# Editing an antibody Fv against a DUF4261 domain-containing protein

The target is a DUF4261 domain-containing protein from Gammaproteobacteria.

Target sequence: MTMLFYGFDKYEVEGVAGVWMRTYGAQAYGLPDFAALAEGHHEGERYSGVFNNILAYLRQSGAAMAAGHTMQIGETTYMKLREPAENEYYLQGPGTTLVAELIESDQVNH

Starting Fv, each chain numbered sequentially: VH: EVQLQQFGAELVKPGASVKISCKASGYTFDDYAMDWVKQSHGKSLEWIGDIFADLGIIVYNQKFKGKATLTVDKSSSTAYMELRSLTSEDTAIYYCAREYNSGLDHWGQGTSVTVSS VL: DIVMTQSPSSLSVSAGEKVTMSCKSSQSLLLAGTKKDSLAWYQQKPGQPPKLLISGASDRASGVPDRFTGSGSGTDFTLTISSVQAEDLAVYYCQNVFLSRRTFGAGTKLELK

This is the structural model for those sequences.
Amino acid sequence: MTMLFYGFDKYEVEGVAGVWMRTYGAQAYGLPDFAALAEGHHEGERYSGVFNNILAYLRQSGAAMAAGHTMQIGETTYMKLREPAENEYYLQGPGTTLVAELIESDQVNH
Amino acid sequence: EVQLQQFGAELVKPGASVKISCKASGYTFDDYAMDWVKQSHGKSLEWIGDIFADLGIIVYNQKFKGKATLTVDKSSSTAYMELRSLTSEDTAIYYCAREYNSGLDHWGQGTSVTVSS
Amino acid sequence: DIVMTQSPSSLSVSAGEKVTMSCKSSQSLLLAGTKKDSLAWYQQKPGQPPKLLISGASDRASGVPDRFTGSGSGTDFTLTISSVQAEDLAVYYCQNVFLSRRTFGAGTKLELK
């Protein structure tokens, strides 16, 4: 399995509660970068694990990921992807960036 | 040699559930996504979803959320799909297939599910 | 949903002839930041599961003869068989490989005269 070299950033934005967690450099491999707004820096480490798994999935499967797509990452936890909002200019980068939002299913999928 | 073993037939009643299996061999099961595809008689193929066991990722076609549940047993290299609340519209052949590099590169022989009263 | 439209629905040709078949998607399969269209082609013979022919719109799968060629980009894709052989009698399906919206076309049936 070929290694991917990409980074993770955590930063706060004036006027936005929480900590942005994002990848950078995945575009060098033809993959999107991911971002999520975490409640705090500790929660941000959770997102780094999730993003690592998503990037590994995309690389191995070759599936294309875009805004509006969803995936299940826990028993009742799903992740939905969107494009950065227009006012989220601080998420812009050289390639595609997708914002990940956690949602809870109100259905049991077992 | 990569092989995906499915059993050939299930006969079930409307409203019931069925769980069908796909046993993989000839490769490292945990390193690949397993996809499920429906083919109704006289109709095209429909992608149901996939599961990547080692990464804990499951992706569903929105049409099949609530209908299908994908699981794996890594110790037996077996993928499962459960279909619930069966109706006549669920009568079809169901394939498992390994996903790699933007394609379903190996397929099982399919399990025929027939829903009849 | 992404609609995949295949044409023609069937073809009848003589062995050795060149055939082409079309697959059109309702939206571009070439996403920003990627270099390959997210499209695959499959061959399905009667009583058999589908078999992967082409991934990434143009990349032949292992063991697929070079008479099979995938081409096209964006929304318009073509599968070409340069010299049809008897074993090529099948239905051919295209598929987009978008994450949660992967859909197949209705298929093109290839028959020999």
């Amino acid at each position: 399995m070929t290694m991917l070299f990409y980074g993770f950033d955590k930063y706060e934005v004036e006027g936005v509660a929480g900590v942005w967690m994002r990848t950078y450099g995945a575009q060098a491999y033809g993959l999107p970068d991911f971002a999520a707004l975490a409640e705090g820096h500790h929660e941000g480490e959770r997102y780094s694990g999730v993003f690592n798994n998503i990037l590994a999935y995309l690389r191995q499967s070759g599936a294309a990921m875009a805004a509006g797509h969803t995936m299940q990452i826990g028993e009742t936890t799903y992740m939905k992807l969107r494009e950065p909002a227009e006012n989220e200019y601080y998420l812009q980068g050289p390639g595609t960036t997708l914002v990940a939002e956690l949602i809870e299913s109100d259905q049991v999928n077992h | 040699e990569v092989q995906l073993q499915q059993f050939g037939a299930e006969l079930v009643k409307p409203g019931a559930s069925v769980k069908i299996s796909c046993k993989a061999s000839g490769y490292t099961f945990d390193d690949y996504a397993m996809d499920w595809v429906k083919q109704s008689h006289g109709k095209s193929l429909e992608w149901i979803g996939d599961i990547f066991a080692d990464l804990g990722i499951i992706v569903y076609n929105q049409k099949f959320k609530g209908k299908a549940t994908l699981t794996v047993d890594k110790s037996s290299s077996t993928a499962y799909m459960e279909l619930r609340s069966l109706t006549s519209e669920d009568t079809a052949i169901y394939y498992c297939a390994r996903e790699y590099n933007s394609g379903l590169d190996h397929w099982g022989q399919g399990t025929s599910v027939t829903v009849s009263s | 949903d992404i609609v995949m439209t295949q044409s023609p629905s069937s073809l009848s040709v003589s062995a050795g002839e060149k055939v082409t078949m079309s697959c059109k998607s309702s939206q571009s399969l070439l996403l920003a930041g990627t270099k390959k269209d997210s499209l695959a082609w499959y061959q399905q013979k009667p009583g058999q599961p589908p078999k992967l022919l082409i991934s990434g719109a143009s990349d032949r799968a292992s063991g697929v003869p070079d008479r099979f060629t995938g081409s096209g980009s964006g929304t318009d894709f073509t599968l070409t068989i340069s010299s049809v052989q008897a074993e090529d009698l099948a239905v051919y399906y295209c598929q987009n490989v978008f994450l949660s919206r992967r859909t197949f076309g209705a298929g093109t049936k290839l028959e020999l005269k």

Every structure and binding outcome here is a computed prediction, and none has been measured.

## Heavy-chain Asn101 to Ile

Against the target, the heavy-chain Asn101 to Ile mutant is predicted to perform far worse than the starting design, our initial reference. Asn101, in CDR-H3, makes backbone hydrogen bonds to target Gln60 and Ser61 at the end of a helix. The mutant cannot be placed reliably. Isoleucine has the same backbone groups, so its branched, hydrophobic side chain may be disturbing the loop's shape.

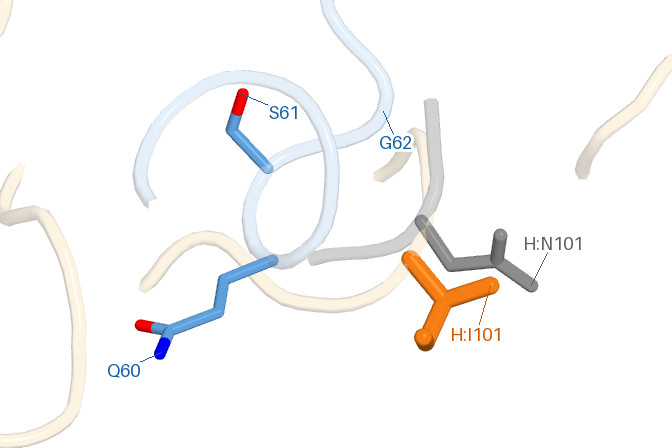
Heavy-chain Asn101 to Ile, with the old side chain gray, the new one orange, and target Gln60, Ser61 and Gly62 blue. The close-ups each come from a single predicted structure, whose polar contacts are dashed; the text counts only contacts that most of the models share.

## Heavy-chain Asp31 to His and Val59 to Leu; light-chain Arg102 to Trp

After these edits, predicted binding is greatly reduced. In the reference, heavy-chain Asp31 has a backbone hydrogen bond with target Gln60, heavy-chain Val59 grazes target Tyr57, Thr70 and Met71, and light-chain Arg102 hydrogen-bonds to that tyrosine. Crowding around Tyr57 is plausible, but with no dependable model and no edit isolated, the cause stays open.

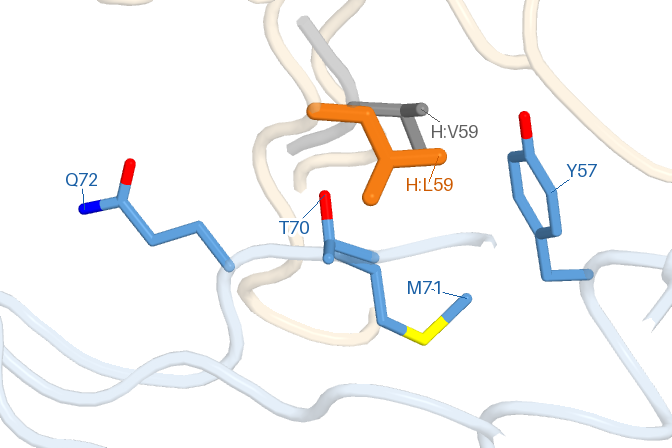
Heavy-chain Val59 to Leu, laid onto the earlier pose, near target Tyr57, Thr70 and Met71.

## Light-chain Phe98 to Tyr

Light-chain Phe98 to Tyr moves predicted binding up, and this mutant becomes the reference. Either ring, in CDR-L3, rests against target Ala64 and His69. The hydroxyl may suit a partly exposed position, though the unchanged contacts do not explain the gain.

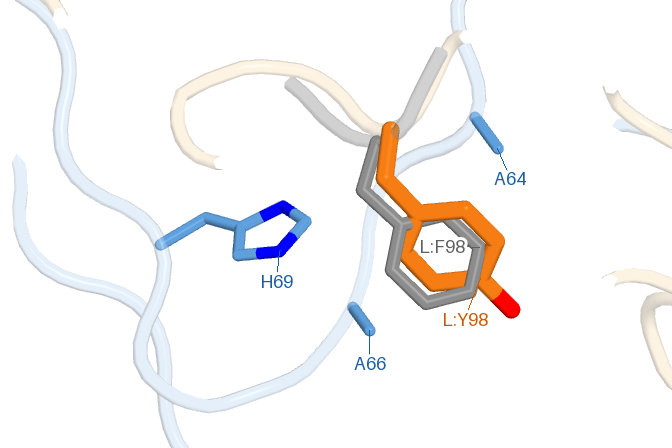
Light-chain Phe98 to Tyr beside target Ala64, Ala66 and His69.

## Light-chain Arg101 to Ser

What light-chain Arg101 to Ser produces is essentially unaltered predicted binding, so the reference stays. Arginine lies against target His69, whereas serine finds no lasting partner. Neighbouring light-chain Ser100 takes up contact with His69, which may compensate.

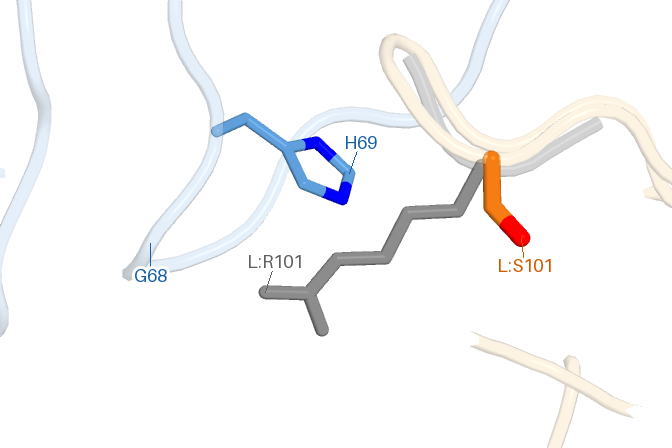
Light-chain Arg101 to Ser near target Gly68 and His69.

## Heavy-chain Ala33 to Ile and Glu99 to Leu; light-chain Ala32 to Glu

If the binder acquires these edits, the complex is expected to be more stable, and all three carry forward. Heavy-chain Ala33 scarcely reaches target Tyr57, while isoleucine fits against Tyr57, Gln60 and Ser61. Heavy-chain Leu99 keeps the glutamate's contact with target Ser61 without its charge, and light-chain Glu32 just brushes target Gly30.

Elsewhere, light-chain Tyr98 gains target Ala66, and heavy-chain Leu55 loses target Ala56 and Tyr57. Filling space beside the helix and removing a partly buried carboxylate could both help, but their shares cannot be separated.

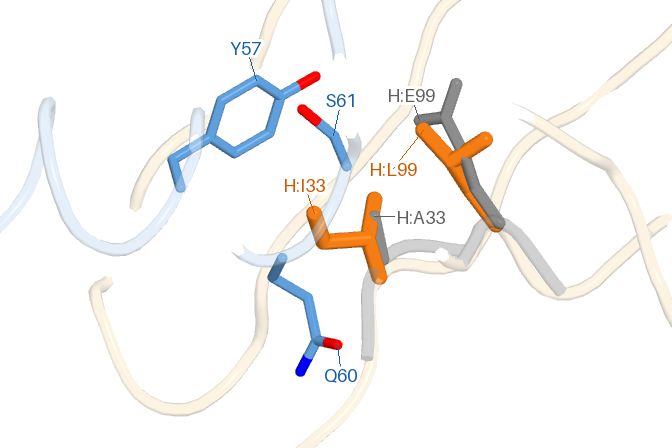
Heavy-chain Ala33 to Ile and Glu99 to Leu with target Tyr57, Gln60 and Ser61.

## Light-chain Gly33 to Gln, Leu99 to Ser and Ser100 to Ile

The mutant with light-chain Gly33 to Gln, Leu99 to Ser and Ser100 to Ile is predicted to perform far better than the reference, and replaces it. The hydrophobic anchor of CDR-L3 effectively moves along by one residue. Leu99 sits against target Tyr57, Met65, His69 and Met71 and pairs its backbone with target Ala64. In the mutant, Ser99 is left with glancing contacts, while Ile100 trades the old serine's hydrogen bonds to His69 for that backbone pairing and a seat among target Tyr57, Ala63, Met65 and His69.

In CDR-L1, where glycine only skims target Gly30, Gln33 reaches target Leu31 and hydrogen-bonds to the backbone of target Leu58. Either loop could drive the gain, which comes despite CDR-H3 losing backbone hydrogen bonds to target Gln60 and Ser61.

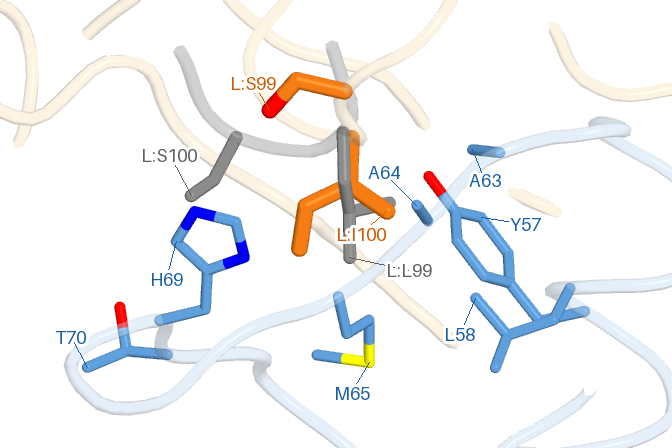
Light-chain Ser100 to Ile and Leu99 to Ser, the old binder laid onto the new pose, with target Tyr57, Ala64, Met65 and His69.

## Heavy-chain Tyr32 to His and Leu99 to Phe; light-chain Ser38 to Met

Modelled binding after these edits is reduced, and they are dropped. Heavy-chain His32 stays as marginal to target Gln60 as the tyrosine, and heavy-chain Phe99 keeps the contact with target Ser61. Light-chain Met38 closes in on target Gly62, but light-chain Leu31 loses target Gly62 and Ala64, and light-chain Glu32 loses target Gly30. The added bulk may displace CDR-L1.

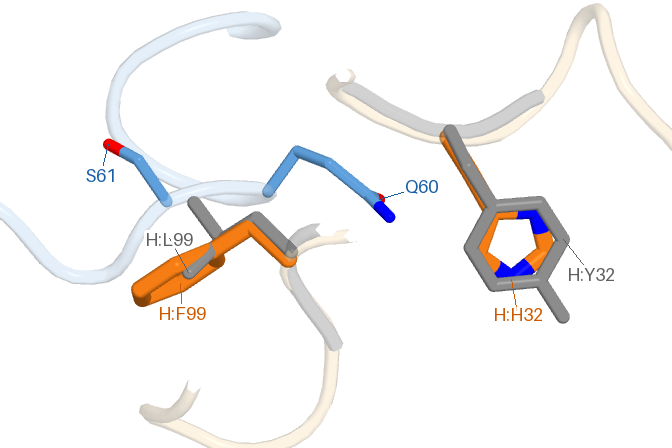
Heavy-chain Leu99 to Phe and Tyr32 to His beside target Gln60 and Ser61.

## Heavy-chain Ile33 to Ser, Ile57 to Gln and Ser102 to Tyr

Heavy-chain Ile33 to Ser, Ile57 to Gln and Ser102 to Tyr send predicted binding sharply down, with no trustworthy placement. In the reference, Ile33 covers target Tyr57, Gln60 and Ser61, and Ile57 covers target Asn53, Tyr57 and Met71. Polar replacements probably strip hydrophobic cover from Tyr57. The new tyrosine might also crowd target Ser61 and Gly62, which Ser102 only grazes.

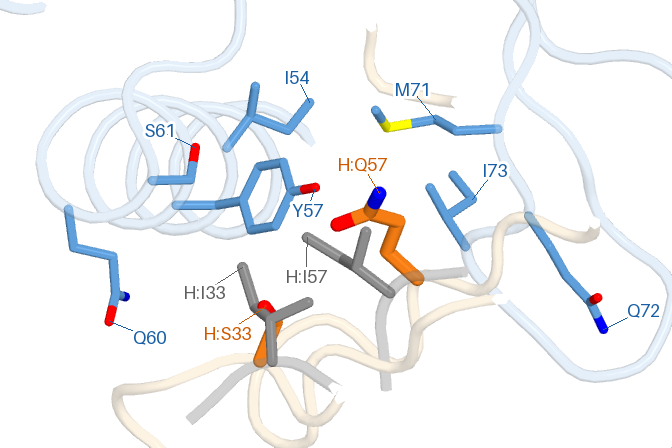
Heavy-chain Ile57 to Gln and Ile33 to Ser with target Tyr57, Gln60, Ser61 and Met71.

## Heavy-chain Leu99 to Phe

On its own, heavy-chain Leu99 to Phe produces weaker predicted binding, and the reference stands. Both side chains meet target Ser61, yet light-chain Leu31 again loses target Gly62 and Ala64, and light-chain Glu32 loses target Gly30. In this background, the ring alone seems enough to unsettle CDR-L1 on the other chain.

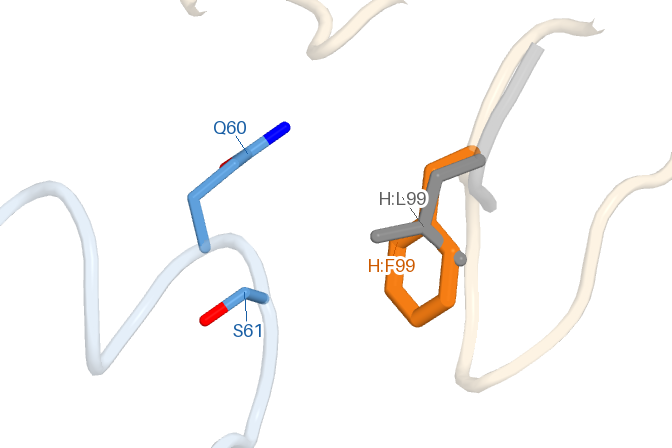
Heavy-chain Leu99 to Phe next to target Gln60 and Ser61.

## Light-chain Ser38 to Gln, Ile100 to Asn and Arg101 to Asn

With light-chain Ser38 to Gln, Ile100 to Asn and Arg101 to Asn, the complex is expected to be much less stable. Asn100 keeps target His69 and bonds to the backbone of target Thr70, but gives up Tyr57, Ala63, Met65 and the pairing with Ala64. Asn101 loses the arginine's hold on target Gly68 and His69. Gln38 leans on target Gly62 as other CDR-L1 contacts fall away. Losing the hydrophobic anchor is a likely cost, though it is not isolated.

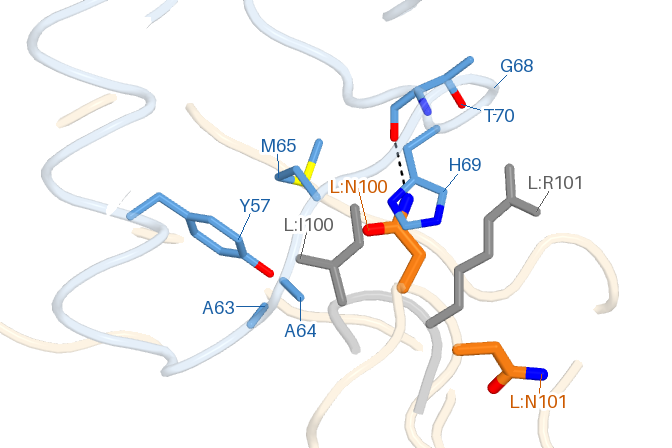
Light-chain Ile100 to Asn and Arg101 to Asn with target Ala64, Met65, Gly68, His69 and Thr70.

## Heavy-chain Leu55 to Ser; light-chain Tyr98 to Ile and Ile100 to Tyr

This mutant is predicted to perform worse than the reference. Heavy-chain Ser55 stays against target Asn53 and adds a backbone hydrogen bond. Light-chain Ile98 retains its backbone bond to target Ala64 but lacks the ring's packing. Light-chain Tyr100 holds target Met65 and His69 and bonds to Thr70, while losing Tyr57, Ala63 and Ala64. The new hydrogen bonds apparently cannot repay a looser fit around Ala64.

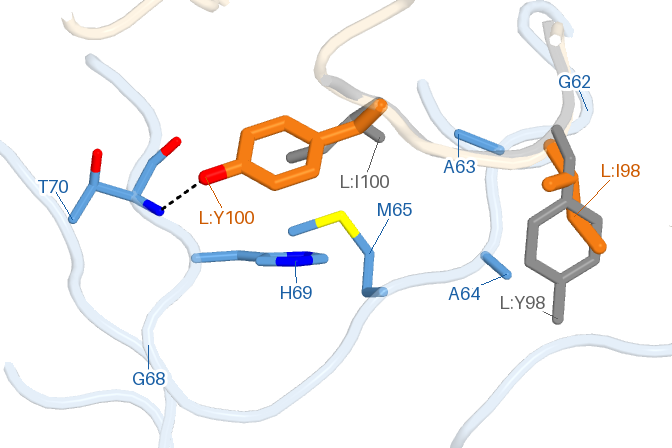
Light-chain Ile100 to Tyr and Tyr98 to Ile with target Ala64, Met65, His69 and Thr70.

## Heavy-chain Ile33 to Ala and Leu99 to Tyr; light-chain Ser38 to Arg

Computed binding after these edits is greatly reduced. Heavy-chain Ala33 loses the isoleucine's grip on target Tyr57, Gln60 and Ser61. Heavy-chain Tyr99 adds a hydrogen bond to the target backbone at Ser61, and light-chain Arg38 bonds there and at Gly62, but light-chain Leu31 comes away from the target. A gap beside the helix and crowding at its end may together outweigh the polar gains.

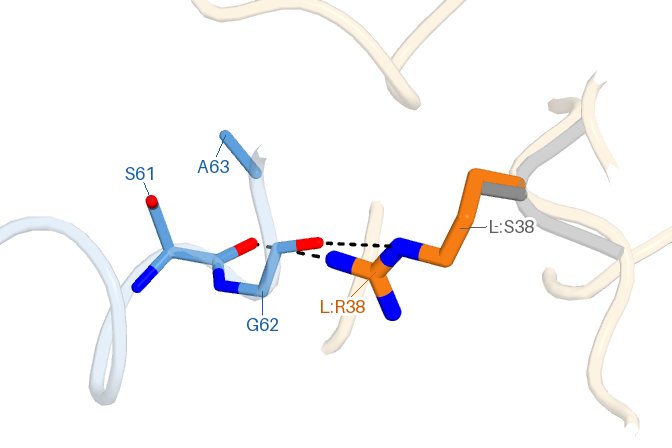
Light-chain Ser38 to Arg beside target Ser61, Gly62 and Ala63.

## Heavy-chain Leu99 to Phe; light-chain Leu31 to Ser and Asp59 to Thr

Together these edits move predicted binding up, giving a new reference. Heavy-chain Phe99 still meets target Ser61. Light-chain Leu31 lies against target Gly62 and Ala64, whereas serine only brushes Gly62, and light-chain Gln33 now settles against that glycine. Heavy-chain Lys65 gains a hydrogen bond to target Thr70, while light-chain Arg102 loses its bond to target Tyr57.

Since Phe99 alone is unfavourable, its companions matter. Shrinking light-chain Leu31 may let CDR-L1 accommodate the ring. Light-chain position 59 has no persistent target contact before or after, but removing its charge could act indirectly.

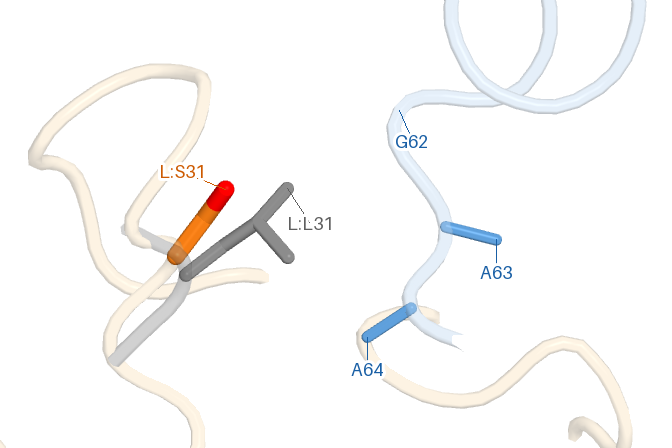
Light-chain Leu31 to Ser near target Gly62, Ala63 and Ala64.

## Heavy-chain Tyr32 to Phe, Leu55 to Val and Ile57 to Arg

What heavy-chain Tyr32 to Phe, Leu55 to Val and Ile57 to Arg produce is far weaker predicted binding, without a reliable model of the complex. In the reference, Tyr32 hardly meets target Gln60, Leu55 rests on target Asn53 and Ala56, and Ile57 bridges target Asn53, Tyr57 and Met71. A charge on that largely hydrophobic patch is the natural suspect, echoing the glutamine mutant, although neither replacement is tested alone.

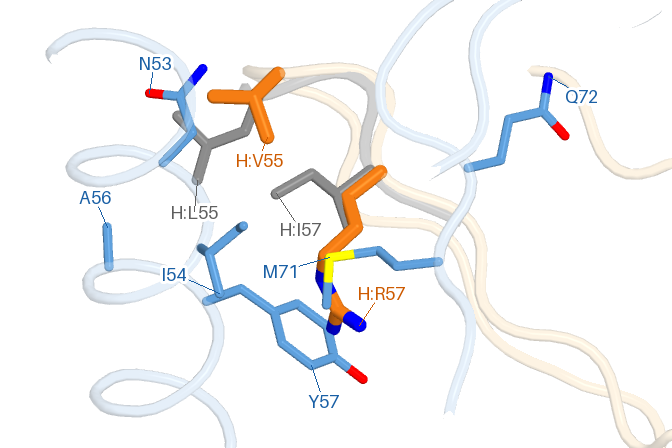
Heavy-chain Ile57 to Arg and Leu55 to Val, laid onto the earlier pose, with target Asn53, Ala56, Tyr57 and Met71.

## Heavy-chain Leu55 to Ile

With heavy-chain Leu55 to Ile, the complex is expected to be about as stable as before, so leucine stays. Isoleucine keeps target Asn53 and Ala56 and adds Tyr57, while light-chain Glu32 loses target Gly30. Either aliphatic shape seems adequate against this part of the helix.

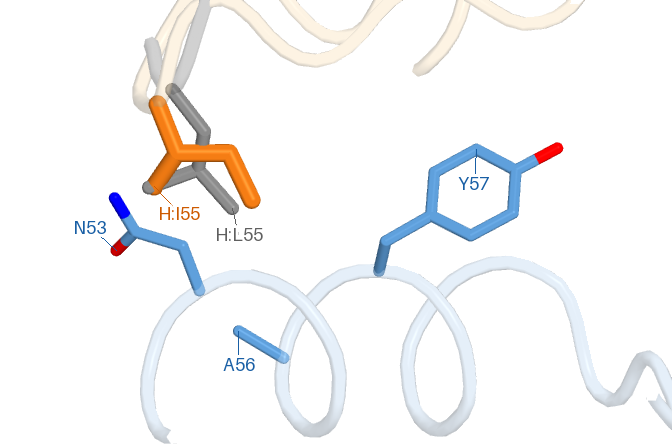
Heavy-chain Leu55 to Ile against target Asn53, Ala56 and Tyr57.

## Heavy-chain Tyr32 to Asp

The heavy-chain Tyr32 to Asp mutant is predicted to perform on par with the reference and is not kept. Aspartate turns a faint contact with target Gln60 into a hydrogen bond, while heavy-chain Leu55 loses target Ala56. The new bond may do little more than replace one to water.

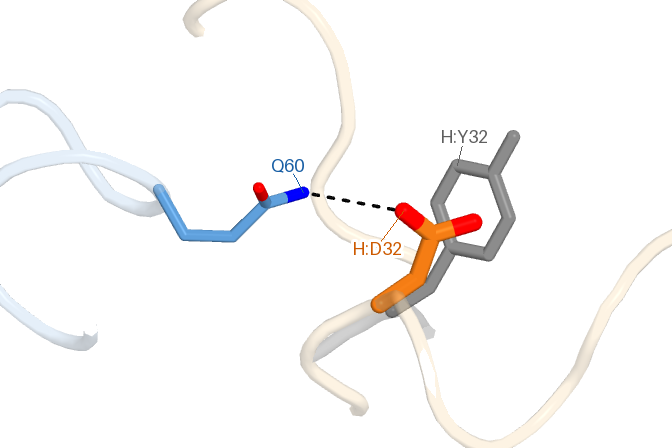
Heavy-chain Tyr32 to Asp beside target Gln60.

## The resulting design and what the target wants

The best design is the mutant that adds heavy-chain Leu99 to Phe with light-chain Leu31 to Ser and Asp59 to Thr. It inherits heavy-chain Ile33 and light-chain Glu32, Gln33, Tyr98, Ser99 and Ile100. Its interface is modelled with confidence, and its predicted binding is far better than the starting design's.

Final Fv: VH: EVQLQQFGAELVKPGASVKISCKASGYTFDDYIMDWVKQSHGKSLEWIGDIFADLGIIVYNQKFKGKATLTVDKSSSTAYMELRSLTSEDTAIYYCARFYNSGLDHWGQGTSVTVSS VL: DIVMTQSPSSLSVSAGEKVTMSCKSSQSLLSEQTKKDSLAWYQQKPGQPPKLLISGASTRASGVPDRFTGSGSGTDFTLTISSVQAEDLAVYYCQNVYSIRRTFGAGTKLELK

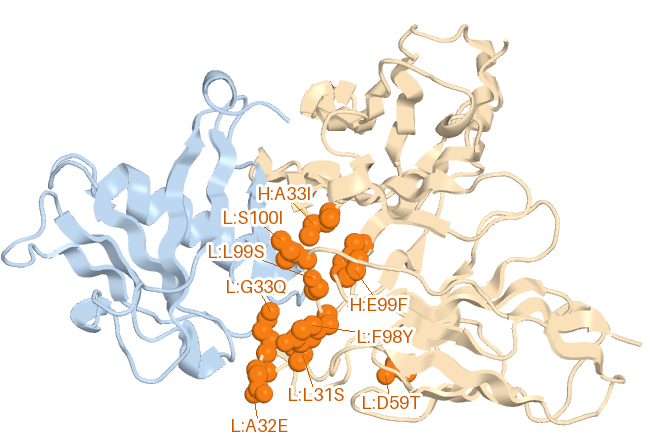
The whole final complex, with the target pale blue, the binder pale orange and side chains that differ from the start as orange spheres.

The predictions favor hydrophobic cover around target Tyr57 and Met71: isoleucines at heavy-chain 33 and 57, supported by heavy-chain Phe52, Val59 and either leucine or isoleucine at 55. Heavy-chain Asp50 hydrogen-bonds to target Tyr57 and heavy-chain Ile58 pairs with the backbone of target Gln72, though neither is tested by an edit.

From target Gly62 to His69, they favor an aliphatic anchor at light-chain 100 and tyrosine at light-chain 98, both bonded to the backbone of target Ala64, with light-chain Gln33 reaching the target backbone nearby. Heavy-chain 99 suits a nonpolar residue, with phenylalanine favored only alongside light-chain Ser31 and Thr59.

They disfavor combinations that shrink heavy-chain Ile33, make heavy-chain 57 or light-chain 100 polar, or enlarge light-chain Ser38. Isoleucine at heavy-chain 101 is also disfavored, at least in the starting design. Extra hydrogen bonds are not predicted to pay when they come at the expense of close hydrophobic fit.